# Shaping a minibinder against a DUF3883 domain-containing protein

A binding site made of strands and loops asks for two kinds of chemistry at once. Its hydrophobic side chains offer surface to bury, while the polar groups and charges among them need either a partner or continued access to water. The DUF3883 domain-containing protein from Bacillaceae posed this problem to a largely helical minibinder of 75 residues. All structures and binding effects described here were computed, and none was measured.

The target sequence, possibly a single domain of the protein: MRSFKEDGSPLYLEVKTTKGGINSDFFISPNELAFSEEHSNSYQLIRVYEYNSATNSGKFYKVEGNLNKKLNLRSVQYSARF

The starting binder: QNYSEEQLNRMKLLMAARMMARLGFEPSDSPEAAERVINAVRPEAQEAVKQGKVTQKDADRITQKARNFILGAMQ

In the starting model, the binder's first helix lay across target strand residues including Leu13 and Val15. The loop after it met target Phe60 and Lys62, and the third helix reached both Phe60 and the target loop around Asn56. Each variant was made from the best design so far and compared with it.

## L14S and R22E

Together, L14S and R22E made a far poorer predicted binder, for which no reliable bound arrangement emerged. In the first helix, binder Leu14 had rested on target Val15, while Arg22 had lain against target Phe4 and Lys5 and hydrogen-bonded to the Phe4 backbone. Serine offers little hydrophobic surface, and glutamate cannot donate arginine's hydrogen bond. Either loss could have been responsible, and the pair was dropped.

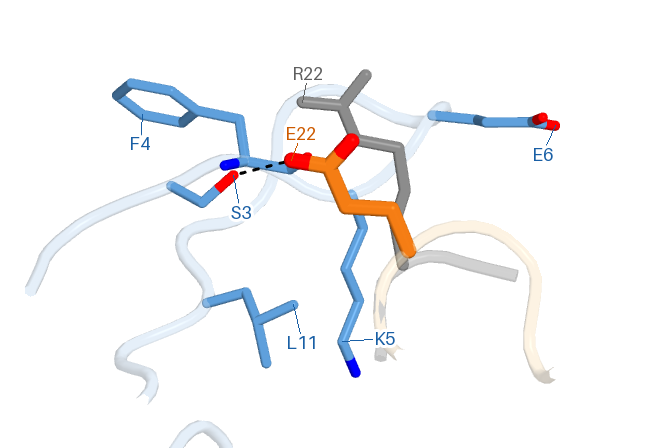
R22E beside target Ser3, Phe4, Lys5, Glu6 and Leu11, with the old side chain in gray, the new one in orange and target residues in blue. Here and below, any dashes link polar atoms that lie close in one sampled model; the text counts only contacts that most of the models share.

## E26D

E26D gave a better predicted binder and was carried forward. Glu26, in the binder's loop, had touched target Lys62 but also sat near the like charge of target Glu64. Aspartate, one methylene shorter, made no lasting target contact, and the backbone hydrogen bond from binder Met20 to target Lys62 disappeared too. Relief of charge repulsion probably outweighed these losses.

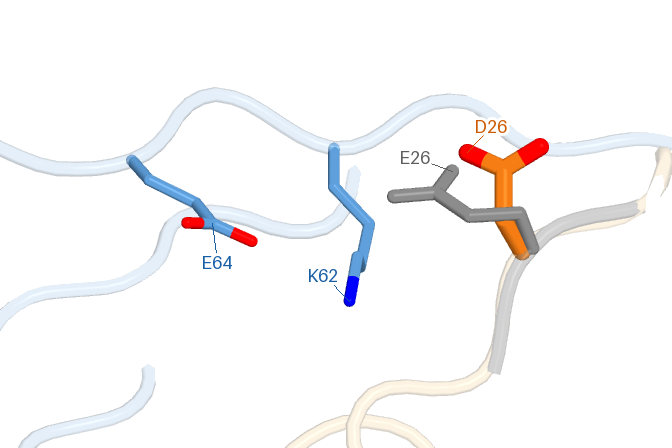
E26D with target Lys62 and Glu64.

## N9S

With N9S, the design became a better predicted binder, so Ser9 joined Asp26 in the best design so far. Asn9, early in the first helix, had contacted target Ser53 and Asn56 and hydrogen-bonded to the Ser53 backbone. Serine only grazed target Tyr51 and Ser53. A smaller polar residue may have fitted more easily beside this loop, but the contacts alone did not explain the gain.

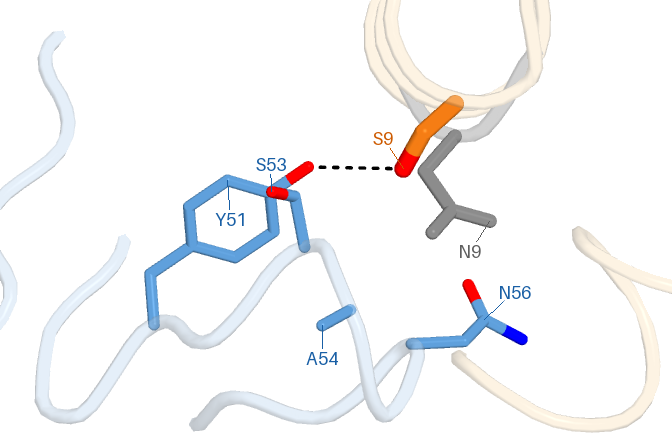
N9S near target Tyr51, Ser53, Ala54 and Asn56.

## R22V and A73S

The variant carrying R22V and A73S was a much poorer predicted binder and was set aside. Binder Arg22 had leaned on target Lys5 and Glu6, which the short, branched valine scarcely reached. In the third helix, Ser73 met target Phe60 as alanine had, but brought a hydroxyl to a nonpolar contact.

Elsewhere, binder Arg36 gained a salt bridge to target Glu6, while binder Leu13 left target Val15 and binder Ala21 lost its backbone hydrogen bond to target Gln44. The cost could not be assigned to either replacement alone.

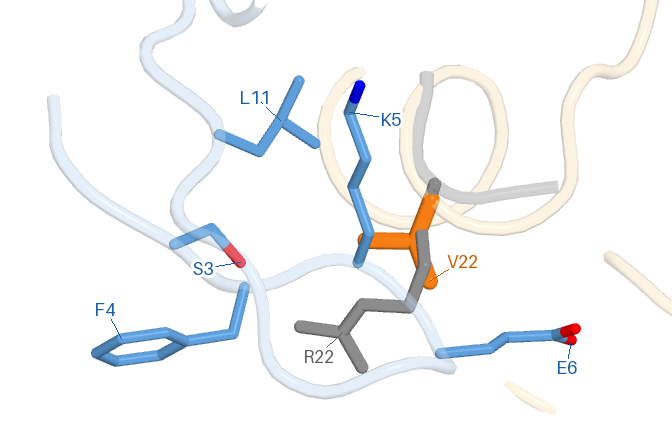
R22V with target Ser3, Phe4, Lys5, Glu6 and Leu11.

## F25Y

F25Y produced a far poorer predicted binder, and Phe25 stayed. In the binder's loop, tyrosine preserved both the packing against target Phe60 and the backbone hydrogen bond to target Lys62. Farther away, binder Glu6 lost a hydrogen bond to target Ser53, and binder Leu13 gained contact with target Val48. These shifts did not readily account for so large an effect. One possibility is that the added hydroxyl was shielded from water without finding a partner.

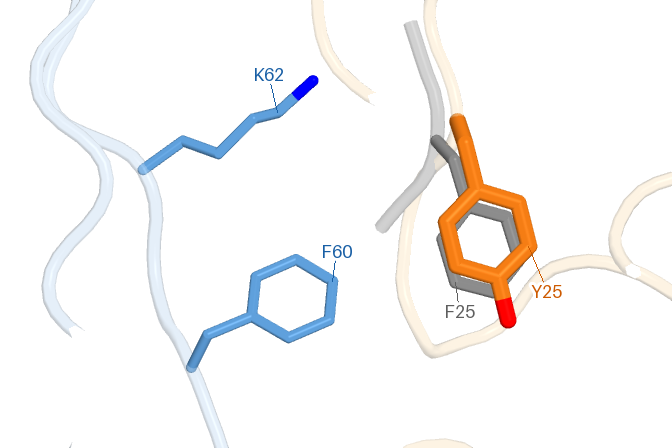
F25Y beside target Phe60 and Lys62.

## A21G

A much poorer predicted binder resulted from A21G, which was not kept. Ala21, in the first helix, had sat against target Leu13, its backbone hydrogen-bonded to target Gln44. Glycine made only faint contact with these residues and target Leu11. Removing the methyl group probably left a gap over the hydrophobic strand surface, and glycine's flexibility may also have weakened the helix.

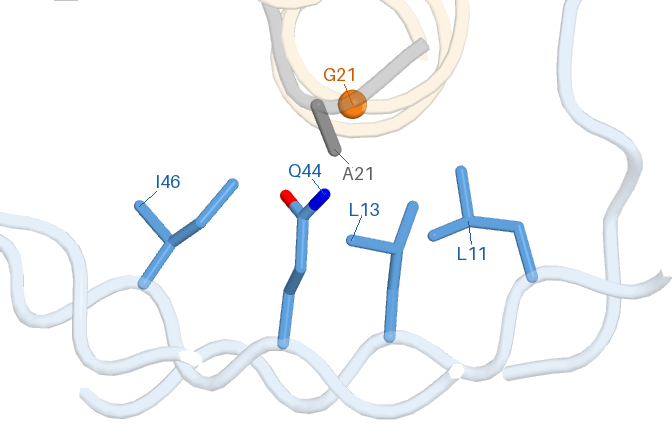
A21G among target Leu11, Leu13, Gln44 and Ile46.

## F25L

F25L left the design a far poorer predicted binder and was discarded. Binder Phe25 had packed against target Phe60 while its backbone bonded to target Lys62. The leucine variant could not be placed on the target with confidence, so its contacts were unknown. Leucine is hydrophobic but lacks a flat ring, and together with the tyrosine result this suggested a need for phenylalanine's particular shape.

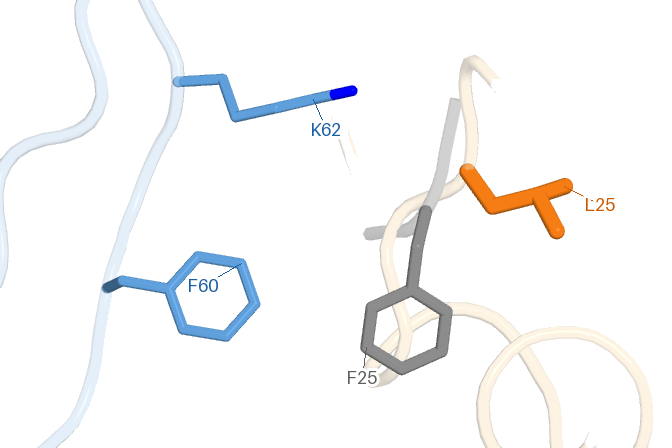
F25L, with the variant superimposed on the earlier design's pose, beside target Phe60 and Lys62.

## P27W

The P27W variant was a far poorer predicted binder, with no dependable model of the complex, and proline was retained. Binder Pro27 had rested against target Phe60. Proline supplies a compact nonpolar surface and restricts the backbone, so tryptophan may have both crowded the contact and loosened the loop carrying binder Phe25.

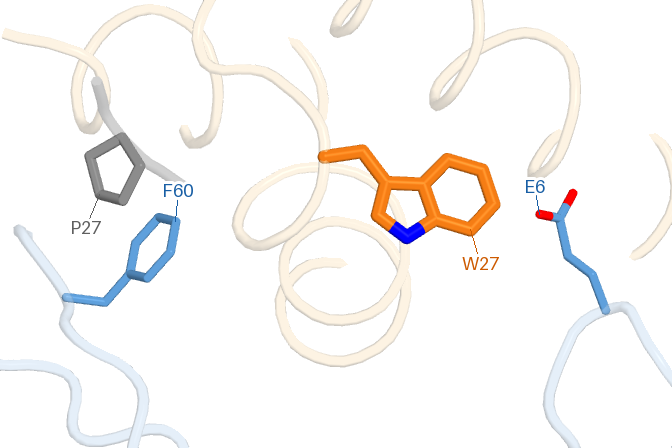
P27W, overlaid on the earlier design's pose, with target Glu6 and Phe60.

## K12A and R18K

Combining K12A with R18K yielded a better predicted binder, and both first-helix replacements were kept alongside Ser9 and Asp26. Binder Lys12 had hydrogen-bonded to target Asn56, which alanine only brushed. Binder Arg18 had contacted target Ser3, whereas lysine met both Ser3 and Met1.

Other contacts shifted as well. Binder Ser9 settled against target Asn56, binder Met20 regained its backbone bond to target Lys62, and binder Lys65 bonded to the backbone of target Ala54, although binder Phe69 left target Tyr51. Alanine's preference for helices or lysine's slimmer tip could have helped, but neither replacement was tested alone.

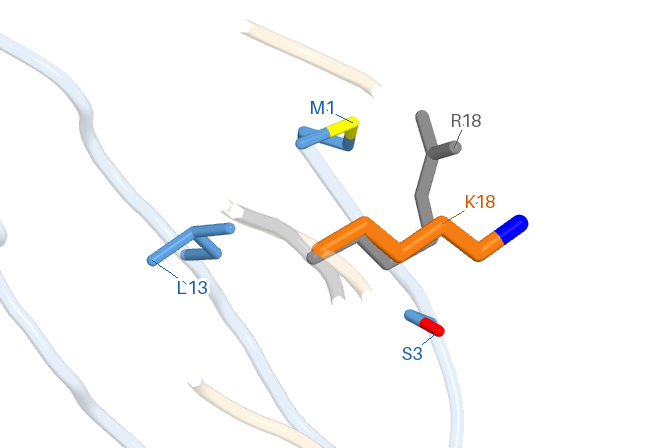
R18K near target Met1, Ser3 and Leu13.

## E5Q and D26M

E5Q with D26M made neither a better nor a poorer predicted binder, and the best design so far stood. In the first helix, Glu5 had skimmed target Ser53 and Ala54, and glutamine held no steady contact. In the loop, Met26 reached target Lys62, which aspartate had not, while binder Lys65 lost its bond to target Ala54 and its packing on Asn56. Gains and losses may have cancelled. The result also fitted the idea that position 26 mainly needed to keep negative charge away from target Glu64.

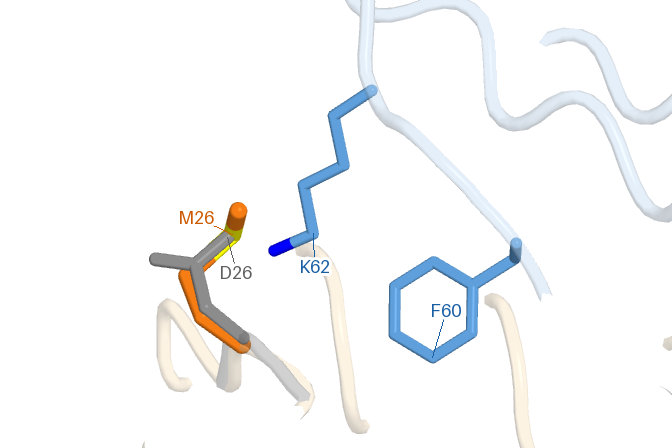
D26M with target Phe60 and Lys62.

## F69L

F69L made the design a poorer predicted binder and was not adopted. From the third helix, Phe69 had spanned target Val48, Asn56, Ser57, Gly58 and Phe60. Leucine kept only Ser57, and binder Leu13 also lost contact with target Tyr51. The broad aromatic ring apparently bridged the target's strands and loop in a way that a smaller aliphatic group could not.

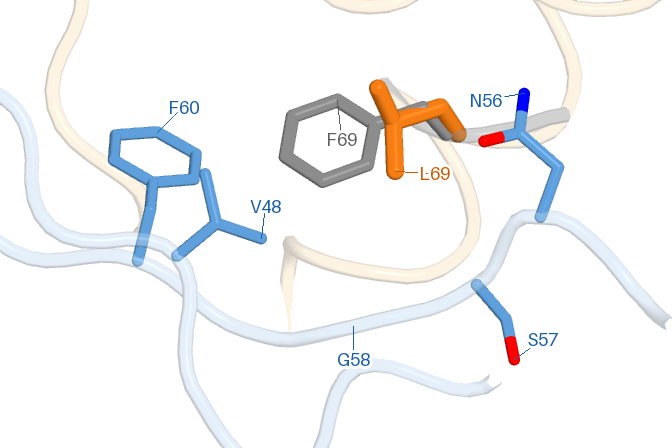
F69L against target Val48, Asn56, Ser57, Gly58 and Phe60.

## P27I

After P27I, the design was a much poorer predicted binder, so Pro27 remained. Isoleucine touched target Phe60 just as proline had, yet binder Ser9 and Lys65 lost hydrogen bonds to the target loop at Ser53, Ala54 and Asn56. Hydrophobic contact alone seemed insufficient. As with tryptophan, the missing feature may have been proline's restraint on the binder's backbone.

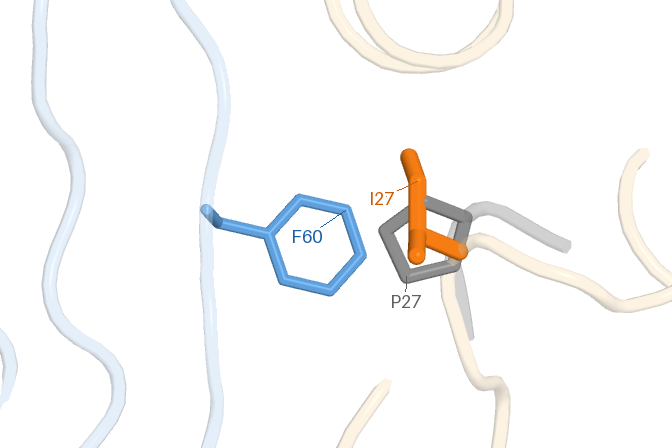
P27I beside target Phe60.

## N68Q

N68Q gave a poorer predicted binder and was dropped. Asn68, in the third helix, had lightly touched target Thr55 and Asn56, and the longer glutamine found no stable partner. The hydrogen bonds from binder Ser9 and Lys65 to that target loop were also lost. The shorter amide may have suited the local fit, though its own faint contacts explained little.

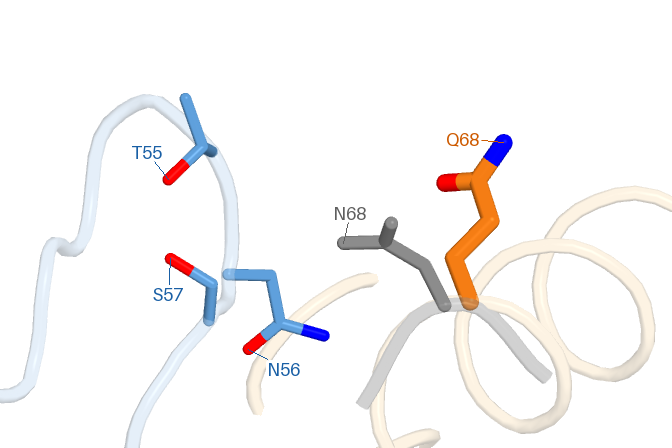
N68Q near target Thr55, Asn56 and Ser57.

## K18F

The K18F variant was a poorer predicted binder, and lysine was kept. Binder Lys18 had lain along target Met1 and Ser3, whereas phenylalanine contacted target Leu13 instead. Binder Lys65 lost its hydrogen bonds to the target loop, and binder Ser9 traded its bond to target Ser53 for one to Asn56. A flexible chain with a polar tip probably suited this partly polar patch better than a rigid ring.

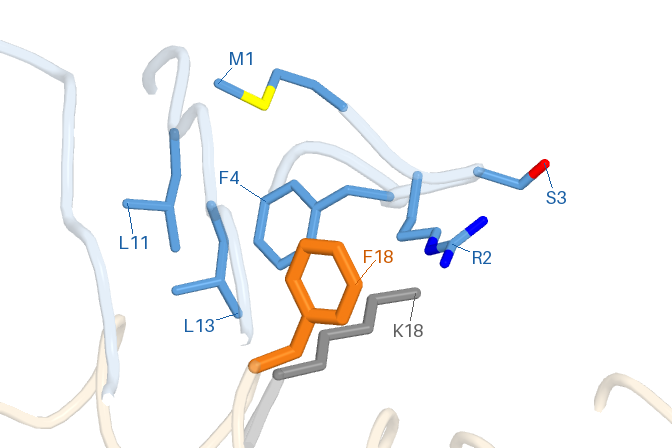
K18F with target Met1, Arg2, Ser3, Phe4, Leu11 and Leu13.

## A73R

A73R resulted in a far poorer predicted binder and was set aside. Like alanine, arginine contacted target Phe60 from the third helix, but binder Phe69 no longer reached that ring, and binder Lys65 lost contacts with target Ala54 and Asn56. The long, charged side chain may have disturbed the packing one helical turn away. A preference for a small nonpolar residue would also fit the earlier variant containing A73S, although that one carried a second replacement.

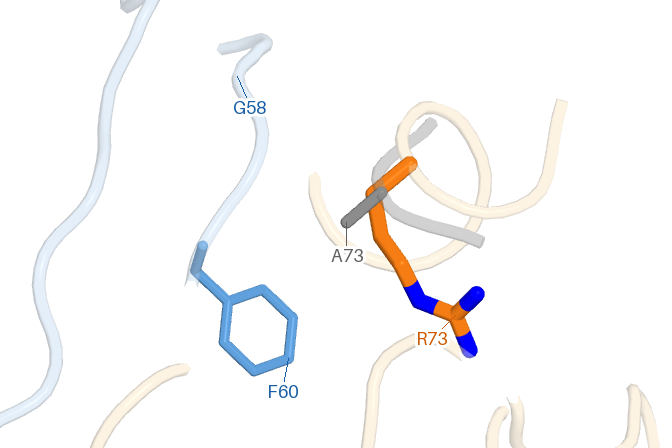
A73R beside target Gly58 and Phe60.

## A17G

With A17G, the design was a much poorer predicted binder, and alanine stayed. Ala17, in the first helix, had only grazed target Leu13, Val15 and Ile46, and glycine lost the touch on Val15. One turn along, binder Ala21 gave up both its packing on target Leu13 and its backbone bond to target Gln44. Despite its light contacts, Ala17 probably helped keep this stretch helical and seated on the strands.

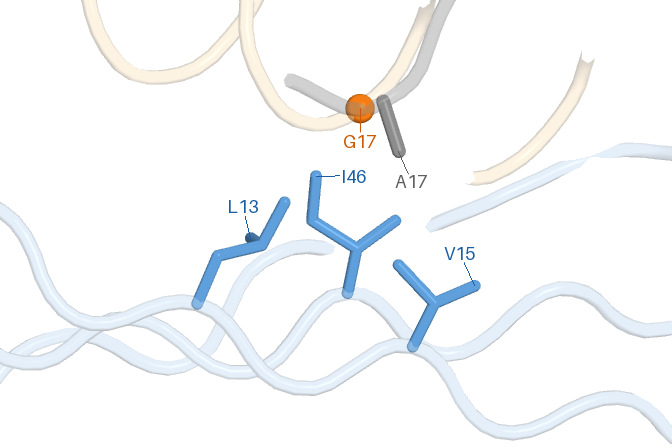
A17G among target Leu13, Val15 and Ile46.

## M20Q and A21Y

Pairing M20Q with A21Y produced a far poorer predicted binder with no trustworthy placement on the target, and neither was kept. Binder Met20 had covered target Phe60, and binder Ala21 had fitted against target Leu11 and Leu13. Their backbones had bonded to target Lys62 and Gln44, respectively. Tyrosine may have been too large for alanine's space, or glutamine too polar for methionine's role; the pair could not separate these explanations.

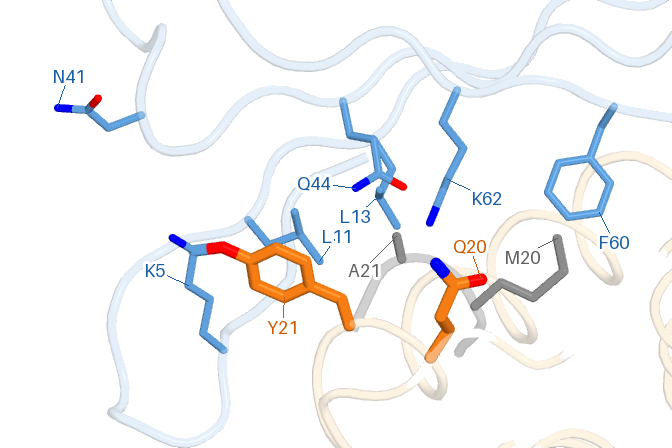
M20Q and A21Y with target residues including Leu11, Leu13, Gln44, Phe60 and Lys62.

## R22Y

R22Y was a far poorer predicted binder than the best design so far, which kept its arginine. Binder Arg22 had rested on target Lys5. Tyrosine contacted target Phe4, Lys5 and Glu6 and hydrogen-bonded to the Glu6 backbone. However, binder Leu23 lost its contact with target Glu6, and binder Ser9 and Lys65 lost bonds to target Ser53 and Ala54. Accommodating the ring may have cost more elsewhere than it gained locally. Every replacement tried here also removed a positive charge near target Glu6, which could have contributed.

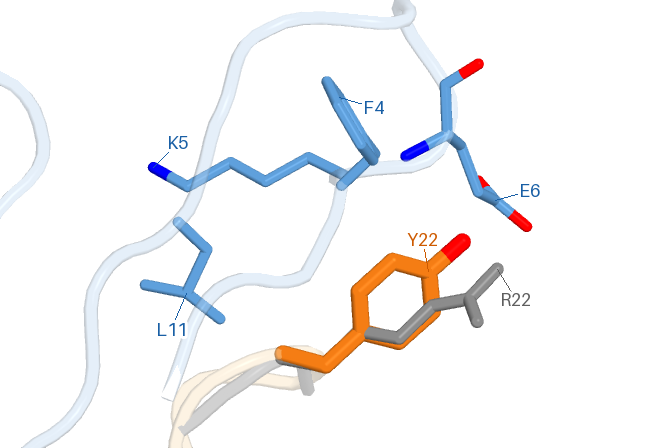
R22Y near target Phe4, Lys5, Glu6 and Leu11.

## A21S

A21S gave about as good a predicted binder as before and was not carried forward. Binder Ser21 kept alanine's contact with target Leu13 and hydrogen-bonded to target Gln44, but no longer packed against target Leu11. Binder Arg22 gained hydrogen bonds to target Ser3 and Phe4, while binder Met20 lost its backbone bond to target Lys62. Set beside the glycine and tyrosine variants, this suggested that position 21 needed a small side chain and could accept a hydroxyl.

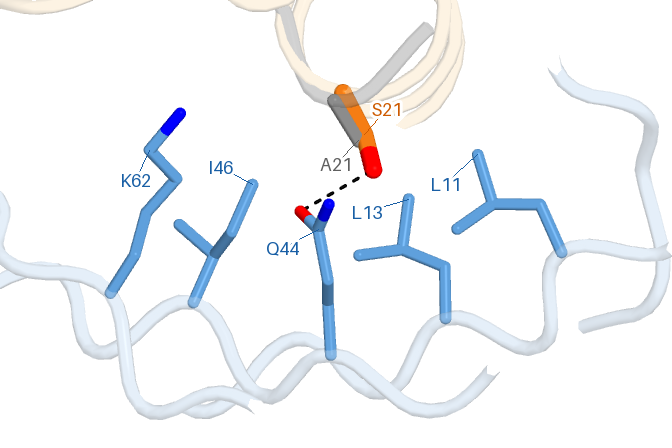
A21S with target Leu11, Leu13, Gln44, Ile46 and Lys62.

## The final design: N9S, K12A, R18K and E26D

The best design overall carried N9S, K12A, R18K and E26D. It was a far better predicted binder than the starting design, and its interface was modelled with confidence.

Its sequence: QNYSEEQLSRMALLMAAKMMARLGFDPSDSPEAAERVINAVRPEAQEAVKQGKVTQKDADRITQKARNFILGAMQ

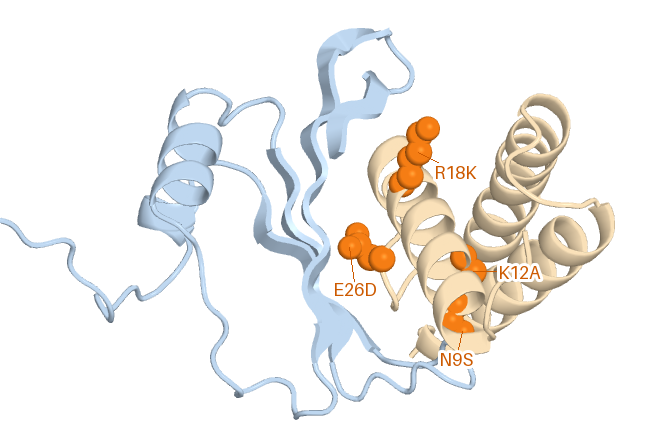
The whole final complex, with the target in pale blue, the binder in pale orange and the side chains that differ from the start as orange spheres.

## What this target wants from a binder

The predictions favored a closely fitted nonpolar surface around target Phe60, formed by binder Met20, Phe25, Pro27, Phe69 and Ala73. Shape appeared to matter as well as hydrophobicity: phenylalanine was preferred at 25 and 69, proline at 27, and alanine over a long, charged residue at 73. Over target Leu11, Leu13 and Val15, they favored small helix side chains, with alanine at binder position 17 and alanine or serine at 21. Binder Leu13 and Leu14 covered target Val15, though neither was tested alone.

Around this core, the predictions favored flexible, positively charged residues at binder positions 18 and 22, with Lys18 favored in company with Ala12. Beside the target loop, where binder Lys65 supplied hydrogen bonds, they preferred the short polar side chains of Ser9 and Asn68. They argued against glutamate at binder position 26 near target Glu64, glycine in the contacting helix, and aromatic rings at 18 or 22. An added local contact was a poor guide by itself, and the favored residues seemed to be those that let the whole interface fit together.